A binder for the plant small ribosomal subunit protein uS2m faces a mixed chemical problem: the site is largely helical, and it sets aliphatic and aromatic side chains among lysines and arginines. Covering it means shielding nonpolar surface from water without stranding polar groups. All structures and binding outcomes described here come from computational prediction, and none from experimental measurement.

Target sequence: MTIHAAVIQKLLNTGAHLGRRAAEHHFKQYAYGTRNGMTIIDSDKTLICLRSAAHFVANLAHMRGNIFFVNTNPLFDEIIELTSRRIQGDSYNHNRAMNLWKMGGFLTNSYSPKKFRSRHKKLCFGPTTMPDCVVVFDSERKSSVILEASKLQIPVVAIVDPNVPLEFFEKITYPVPARDSVKFVYLFCNVITKCFVAEQMKLGIKEGSNEDLMKDLAA

The starting design is a three-helix minibinder of 66 residues: MSESERLLLKFLPLFDKFFKESDKFLEYAEKNGRYSEEEFEKGDKSFDKINLDEFFDLFDEELEEQ

The two are predicted to dock like this:
Amino acid sequence: MTIHAAVIQKLLNTGAHLGRRAAEHHFKQYAYGTRNGMTIIDSDKTLICLRSAAHFVANLAHMRGNIFFVNTNPLFDEIIELTSRRIQGDSYNHNRAMNLWKMGGFLTNSYSPKKFRSRHKKLCFGPTTMPDCVVVFDSERKSSVILEASKLQIPVVAIVDPNVPLEFFEKITYPVPARDSVKFVYLFCNVITKCFVAEQMKLGIKEGSNEDLMKDLAA
Amino acid sequence: MSESERLLLKFLPLFDKFFKESDKFLEYAEKNGRYSEEEFEKGDKSFDKINLDEFFDLFDEELEEQ
Repeated sequence: MTIHAAVIQKLLNTGAHLGRRAAEHHFKQYAYGTRNGMTIIDSDKTLICLRSAAHFVANLAHMRGNIFFVNTNPLFDEIIELTSRRIQGDSYNHNRAMNLWKMGGFLTNSYSPKKFRSRHKKLCFGPTTMPDCVVVFDSERKSSVILEASKLQIPVVAIVDPNVPLEFFEKITYPVPARDSVKFVYLFCNVITKCFVAEQMKLGIKEGSNEDLMKDLAA
Repeated sequence: MSESERLLLKFLPLFDKFFKESDKFLEYAEKNGRYSEEEFEKGDKSFDKINLDEFFDLFDEELEEQ
């Protein structure tokens, strides 16, 4: 292990390199090796892919695009909410992702009513404003949101594990190869949302309060 | 020491602090069954000190050398 690789692994400090499964053929480009039948993911590839995703998300914010988070693991829901609620305006739509994306037609037929809460029987609709990017935290083998986003030509950012099906992998625009540990998801959310929010604030600072910033710099 | 190595040493303690704060946030959640906004804000402030543009530029320079 090089000094560079050791530093990067320490900086991740999340276990993101510890894939849980053997790699599919299309995932082998991200693999460093195997240990006990489990893929060791190349941390350099994880960071390259994360940087590419972050750069795209910052550019999306610059163009005032909408970003939409999709998640099935309840451990990540509150992390996503806490990191992303600082996103300004209607650029974020996590609340509409609570299991609605599992129904099919979440994106492609968003105006049709959907019923998912048996206790309340509320009519639920898909998003009223189409996202310009969908961020997926766990790729289920049959996740309809990835397939729907592909049909609508909406870019997909996703954390991918070694056994990701080829069908989904081909439709993920910005795959981030990593183990989806809670700690890595926390880092991932912070990187994605902070890059988005930072660009939003640059646009707001230029339009509103640049004088106060200039005074601070002059001191 | 190269400027790249100096910048990496700059980022190591910042990431270490962020990871320590994230551990406290997650430990609170495990212990109490809910996330603490106070513990979140500590990690948020720690992460705000990390200049991601500088960090990714450093990473890109190392990739170009390969």

Each mutant is made from the best design so far, the incumbent, and compared with it. Edits always refer to the binder.

The first edit, L26K, replaces a helix 1 leucine that rests against target V182. Provided L26K is present, the binder's predicted hold on the target loosens sharply. The mutant cannot be placed reliably on the target, plausibly because a charged amine is costly to bury at this nonpolar contact. L26 stays.

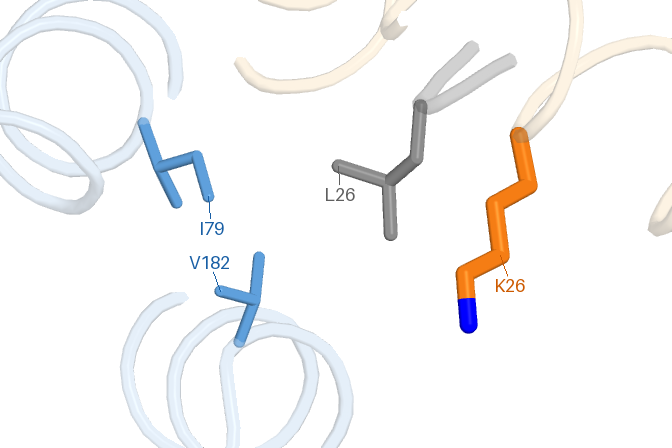
L26K overlaid on the incumbent's pose, with the old side chain in gray, the new one in orange and target I79 and V182 in blue. In every panel, a dashed line is a polar contact in that particular model; the text goes by what most predictions agree on, which may be fewer bonds.

E41R reverses a charge on helix 2, where the glutamate has no persistent target partner. Swapped into the incumbent, it does not appreciably alter predicted binding and is not kept. The arginine also finds no lasting partner, which suggests an exposed position.

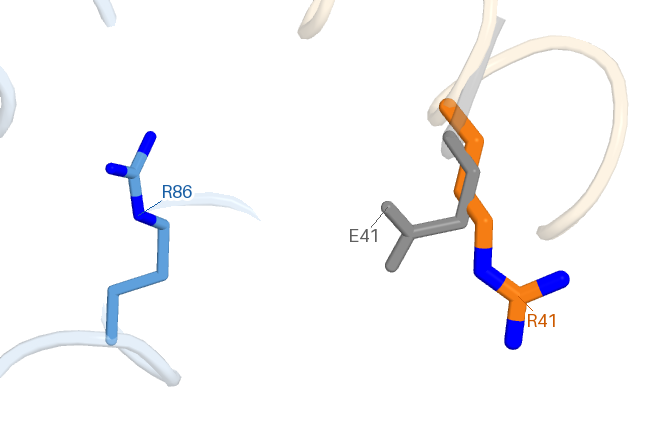
E41R beside target R86.

E41Q replaces the same unpaired glutamate with a neutral amide. For this edit, modelled binding stays about where it was. The glutamine makes no steady contact, and shifts in packing elsewhere bring no net benefit. Charge here appears to matter little, and E41 remains.

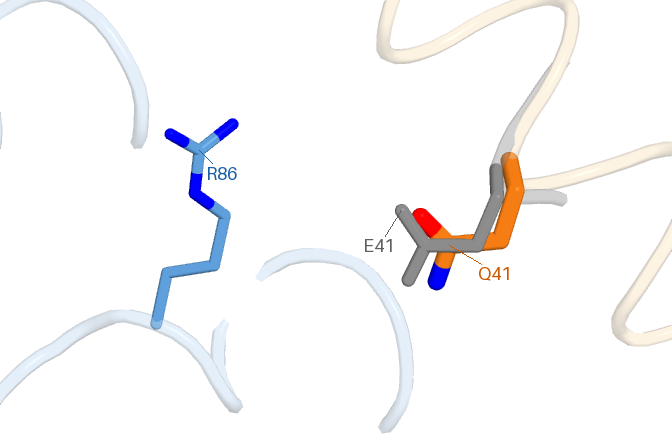
E41Q beside target R86.

E62K alters a helix 3 glutamate that lies against target H4 and hydrogen bonds to it. With E62K present, the predicted grip is essentially unchanged. The lysine keeps the packing but loses the hydrogen bond, so that bond seems dispensable. The incumbent stands.

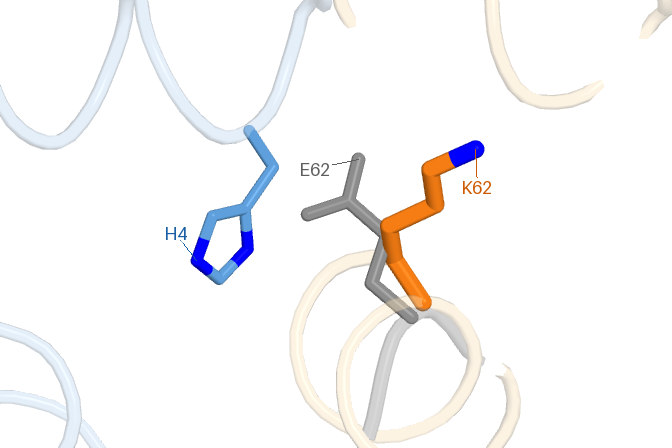
E62K next to target H4.

F19I puts a smaller, branched side chain on helix 1, where the phenylalanine touches target T14 and K183. Introduced into the incumbent, it leaves computed binding much the same and is not adopted. The isoleucine has no consistent contact, implying that the ring's contacts contribute little or are offset by others, such as a new salt bridge from binder D53 to target K202.

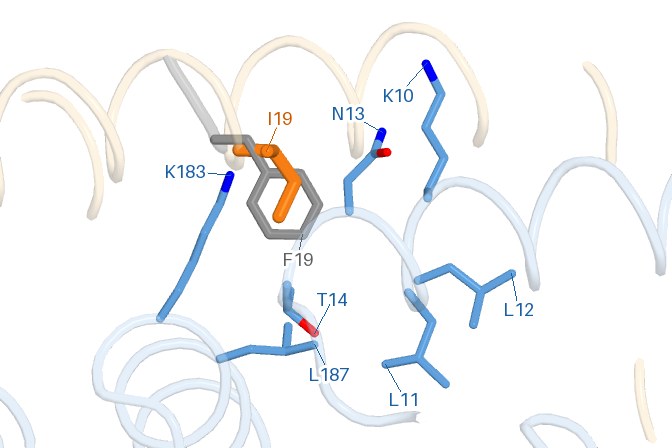
F19I among target residues including K10, T14, K183 and L187.

L63K places a charge near the end of helix 3, where the leucine meets target I48. In this case, predicted binding remains about level. The lysine does not engage the target, so the lost contact is probably peripheral. L63 is retained.

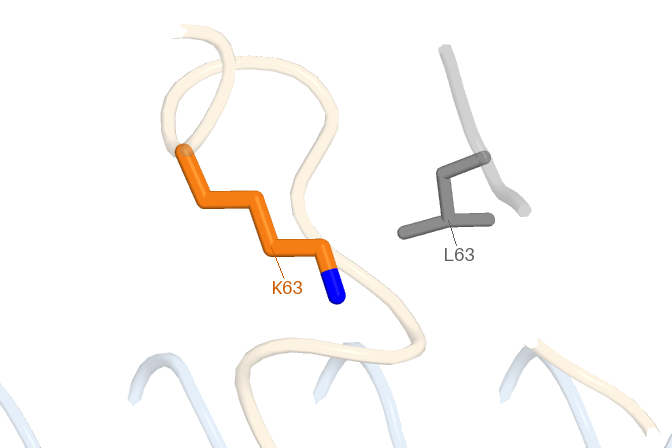
L63K with the incumbent overlaid on the mutant's pose and no target residue near enough to draw.

Y35K changes the loop between helices 1 and 2, where the tyrosine lies across target E78 and I79 and hydrogen bonds to the backbone of target L75. Once Y35K is present, the expected hold weakens greatly, and the edit is discarded. No dependable binding geometry emerges. Lysine could in principle pair with target E78, but it probably cannot replace a rigid ring that provides both a broad packing face and a positioned hydroxyl.

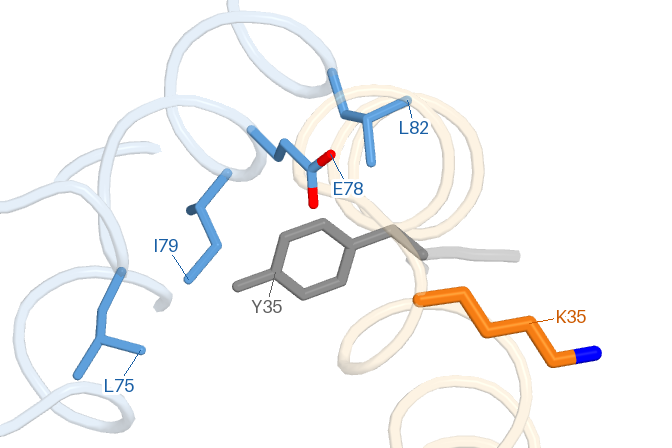
Y35K overlaid on the incumbent's pose, with target L75, E78, I79 and L82.

D48P replaces a helix 2 aspartate that forms a salt bridge with target K194. Placed in the incumbent, it impairs predicted binding and is dropped. The mutant's position on the target is uncertain. Proline removes the charge and also lacks the backbone hydrogen that a helix uses for bonding, and either effect could be responsible.

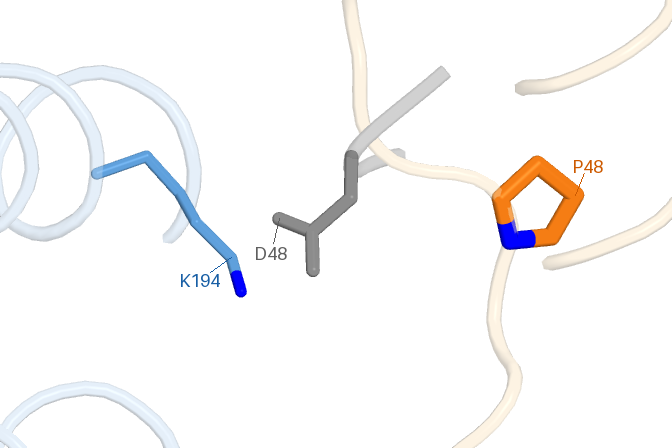
D48P overlaid on the incumbent's pose, with target K194.

F47N+D48A changes that aspartate together with the adjacent phenylalanine, which sits among target L187, N190, V191 and K194. For this pair, predicted binding gets much worse, and neither edit is kept. The complex again has no trustworthy arrangement. Exchanging a well-surrounded ring for a small polar amide is a likely cause, but its effect cannot be separated from removal of the salt bridge.

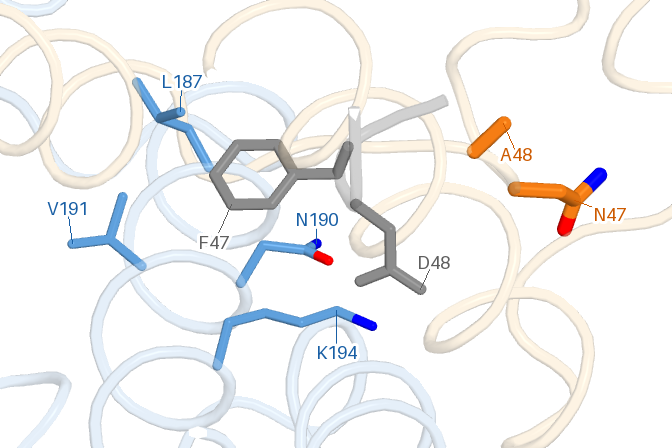
F47N+D48A overlaid on the incumbent's pose, with target L187, N190, V191 and K194.

E37R reverses the charge of a helix 2 glutamate that touches target L82 and pairs with target R85. Provided E37R is present, the modelled grip holds at about the same strength. The arginine now lies near the like charge of target R85, which solvent may screen, while small contact changes elsewhere may compensate. The incumbent is unchanged.

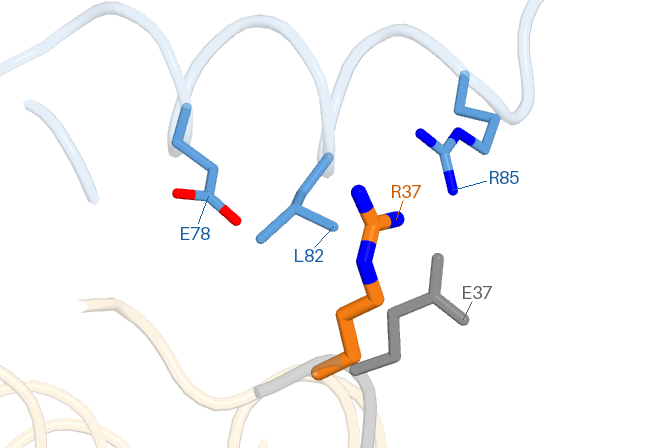
E37R with target E78, L82 and R85.

L63I exchanges the leucine that contacts target I48 for its beta-branched isomer. Swapped into the incumbent, it makes no real difference to predicted binding and is set aside. Like lysine, isoleucine makes no stable contact here, reinforcing the inference that this position bears little load.

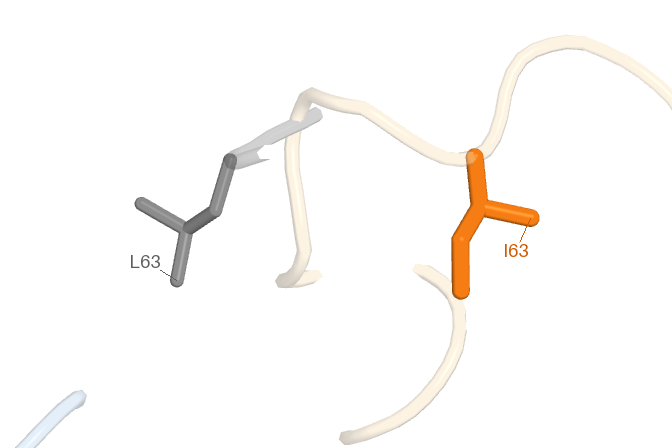
L63I with the incumbent overlaid on the mutant's pose and no target residue within drawing range.

F18Y adds a hydroxyl to a helix 1 ring that nestles against target Y186, L187 and N190. When it comes to F18Y, predicted binding gets much better, and this mutant becomes the incumbent. The tyrosine preserves the packing against target Y186 and L187 and forms a hydrogen bond to target N190. The gain probably arises because a ring already in place can give the neighboring amide a polar partner without sacrificing nonpolar contact.

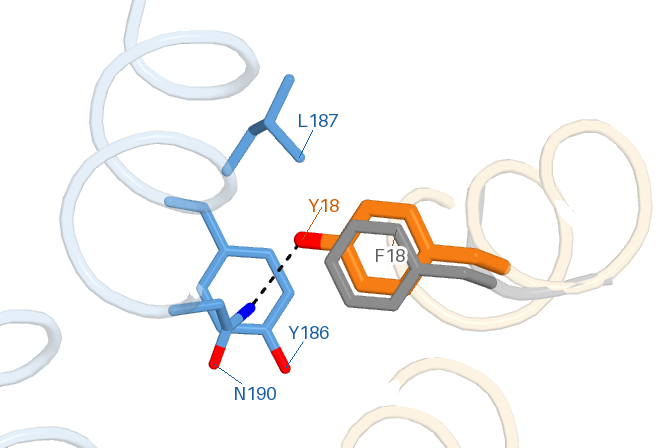
F18Y with target Y186, L187 and N190.

G43S adds a small side chain to helix 2, where the glycine only grazes target Y186. With G43S present, the predicted hold tightens, and the edit joins F18Y in the incumbent. The serine both packs against target Y186 and hydrogen bonds to it, while binder F15 gains contact with target V7. Serine likely fills a small gap with a suitable polar group, and it may also steady the helix relative to glycine.

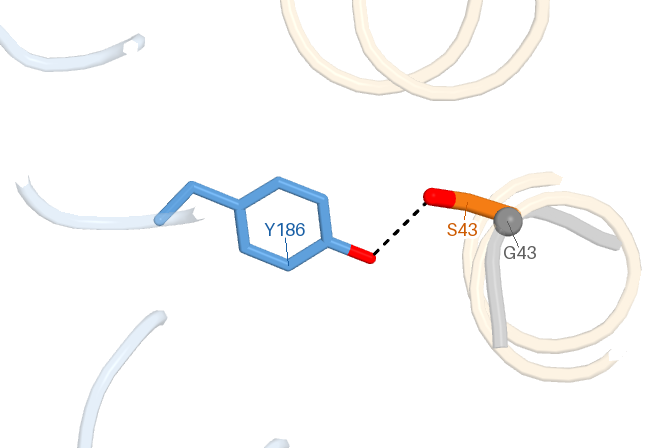
G43S next to target Y186.

L52V+F55M alters helix 3, where the leucine contacts target V191 and C195 and the phenylalanine contacts target I3 and V7. Introduced into the incumbent, the pair weakens computed binding and is not carried forward. The valine reaches only target C195, and the methionine merely brushes target I3 and V7. Binder F11 and F59 pick up contacts in that region, apparently too little to offset the thinner packing, although neither edit can be blamed alone.

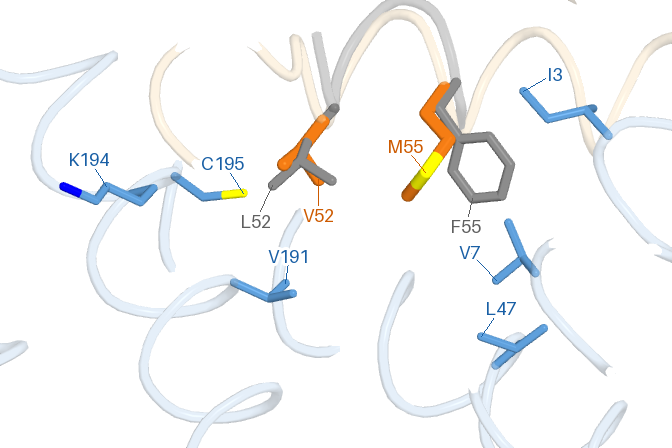
L52V+F55M with target residues including I3, V7, V191 and C195.

F55L+D60E replaces the same phenylalanine, next to target I3 and V7, and lengthens a helix 3 aspartate that leans on target R51 and forms a salt bridge with it. For this combination, predicted binding improves, and both edits enter the incumbent. The leucine retains contact with target V7, and the glutamate retains the salt bridge. Binder D57 now also pairs with target R51, while binder F11 and F15 reach target I3 and A6, respectively. Helix 3 may be seated better, but the credit belongs to the pair.

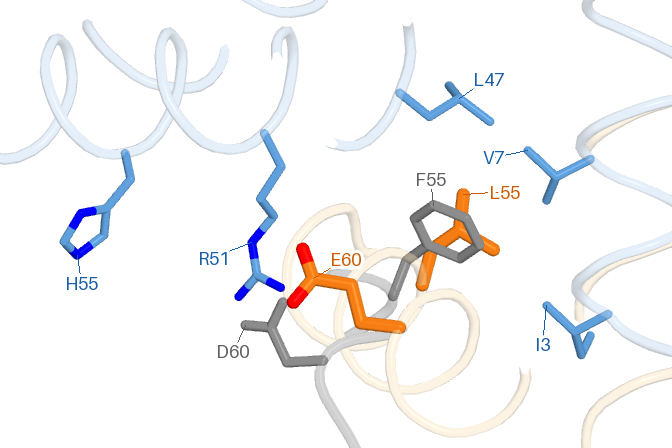
F55L+D60E with target residues including I3, V7 and R51.

F56Y adds a hydroxyl to the helix 3 ring that lies along target R51. Provided F56Y is present, the expected hold loosens markedly, so F56 stays. The tyrosine still touches target R51 and also reaches target A54, but the salt bridge from binder D57 to target R51 disappears, as do the contacts of binder F15 with target A6 and binder F59 with target I8. Unlike the hydroxyl of binder Y18, this one finds no hydrogen bond partner on the target, so it may be costly to bury and may displace the helix.

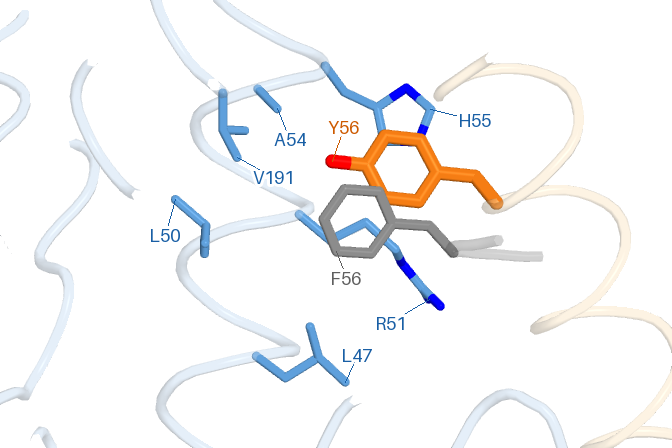
F56Y among target residues including L50, R51, A54 and V191.

F25N+F40L replaces two rings, on helices 1 and 2, that both touch target L82 and Y186, with binder F40 also touching target T83. Swapped into the incumbent, the pair severely impairs predicted binding and is rejected. The asparagine scarcely reaches target Y186, while the leucine keeps target L82 and Y186 but loses T83. Binder Y18 also loses its packing against target Y186 and L187. This suggests that the rings work as a cluster, though the share of each edit is unresolved.

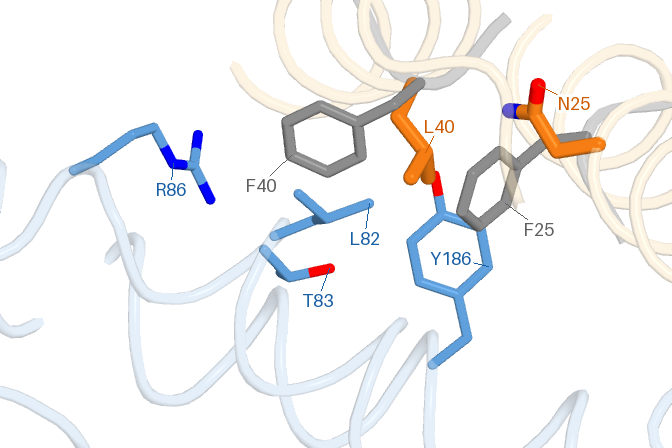
F25N+F40L with target L82, T83, R86 and Y186.

L52I moves the branch point of the helix 3 leucine that contacts target V191. As for this edit, modelled binding stays roughly where it was, and L52 is retained. The isoleucine only skims target C195, while binder F56 gains contact with target L50. Some loss of packing at this position therefore seems tolerable.

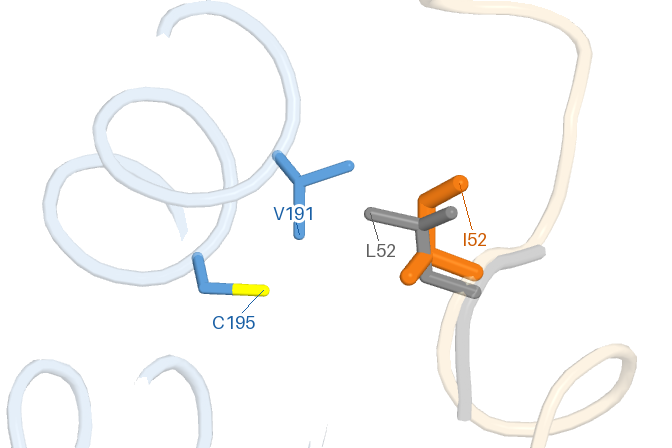
L52I with target V191 and C195.

The best design overall carries F18Y+G43S+F55L+D60E. It is predicted to bind far better than the starting design, and its interface is modelled with confidence.

Final sequence: MSESERLLLKFLPLFDKYFKESDKFLEYAEKNGRYSEEEFEKSDKSFDKINLDELFDLFEEELEEQ

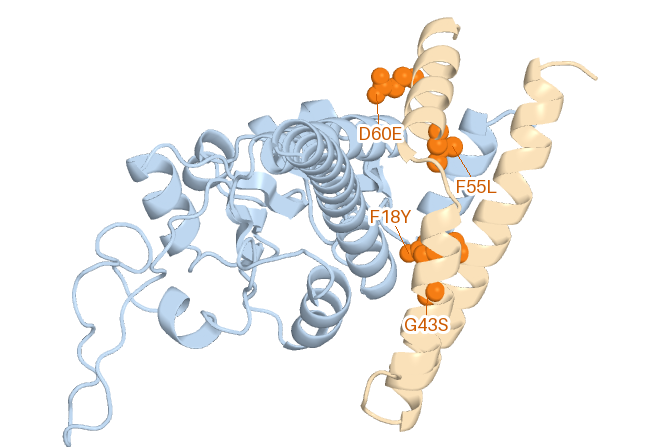
The whole final complex, with the target in pale blue, the binder in pale orange and the side chains of F18Y+G43S+F55L+D60E as orange spheres.

The predictions favor a binder that surrounds target Y186 and its neighbors with nonpolar side chains and adds hydroxyls where partners are available. The clearest preferences are tyrosine at binder position 18, bonded to target N190, and serine at position 43, bonded to target Y186. Around them, the models favor leucine at position 26 against target V182 and tyrosine at position 35 across target E78 and I79. They also favor keeping phenylalanine at positions 25, 40 and 47, although that evidence comes from paired edits.

On helix 3, the preferred arrangement is phenylalanine at position 56 against target R51, with acidic side chains at positions 57 and 60 pairing with the same arginine. Leucine at position 55 and glutamate at position 60 are favored together, and position 52 accepts leucine or isoleucine. Binder positions 19, 37, 41, 62 and 63 tolerate the replacements tried, even where a modelled contact is lost. The predictions argue against lysine at positions 26 and 35, proline at position 48, an unpartnered hydroxyl at position 56, the L52V+F55M combination, and combinations that trade interface rings for small polar side chains.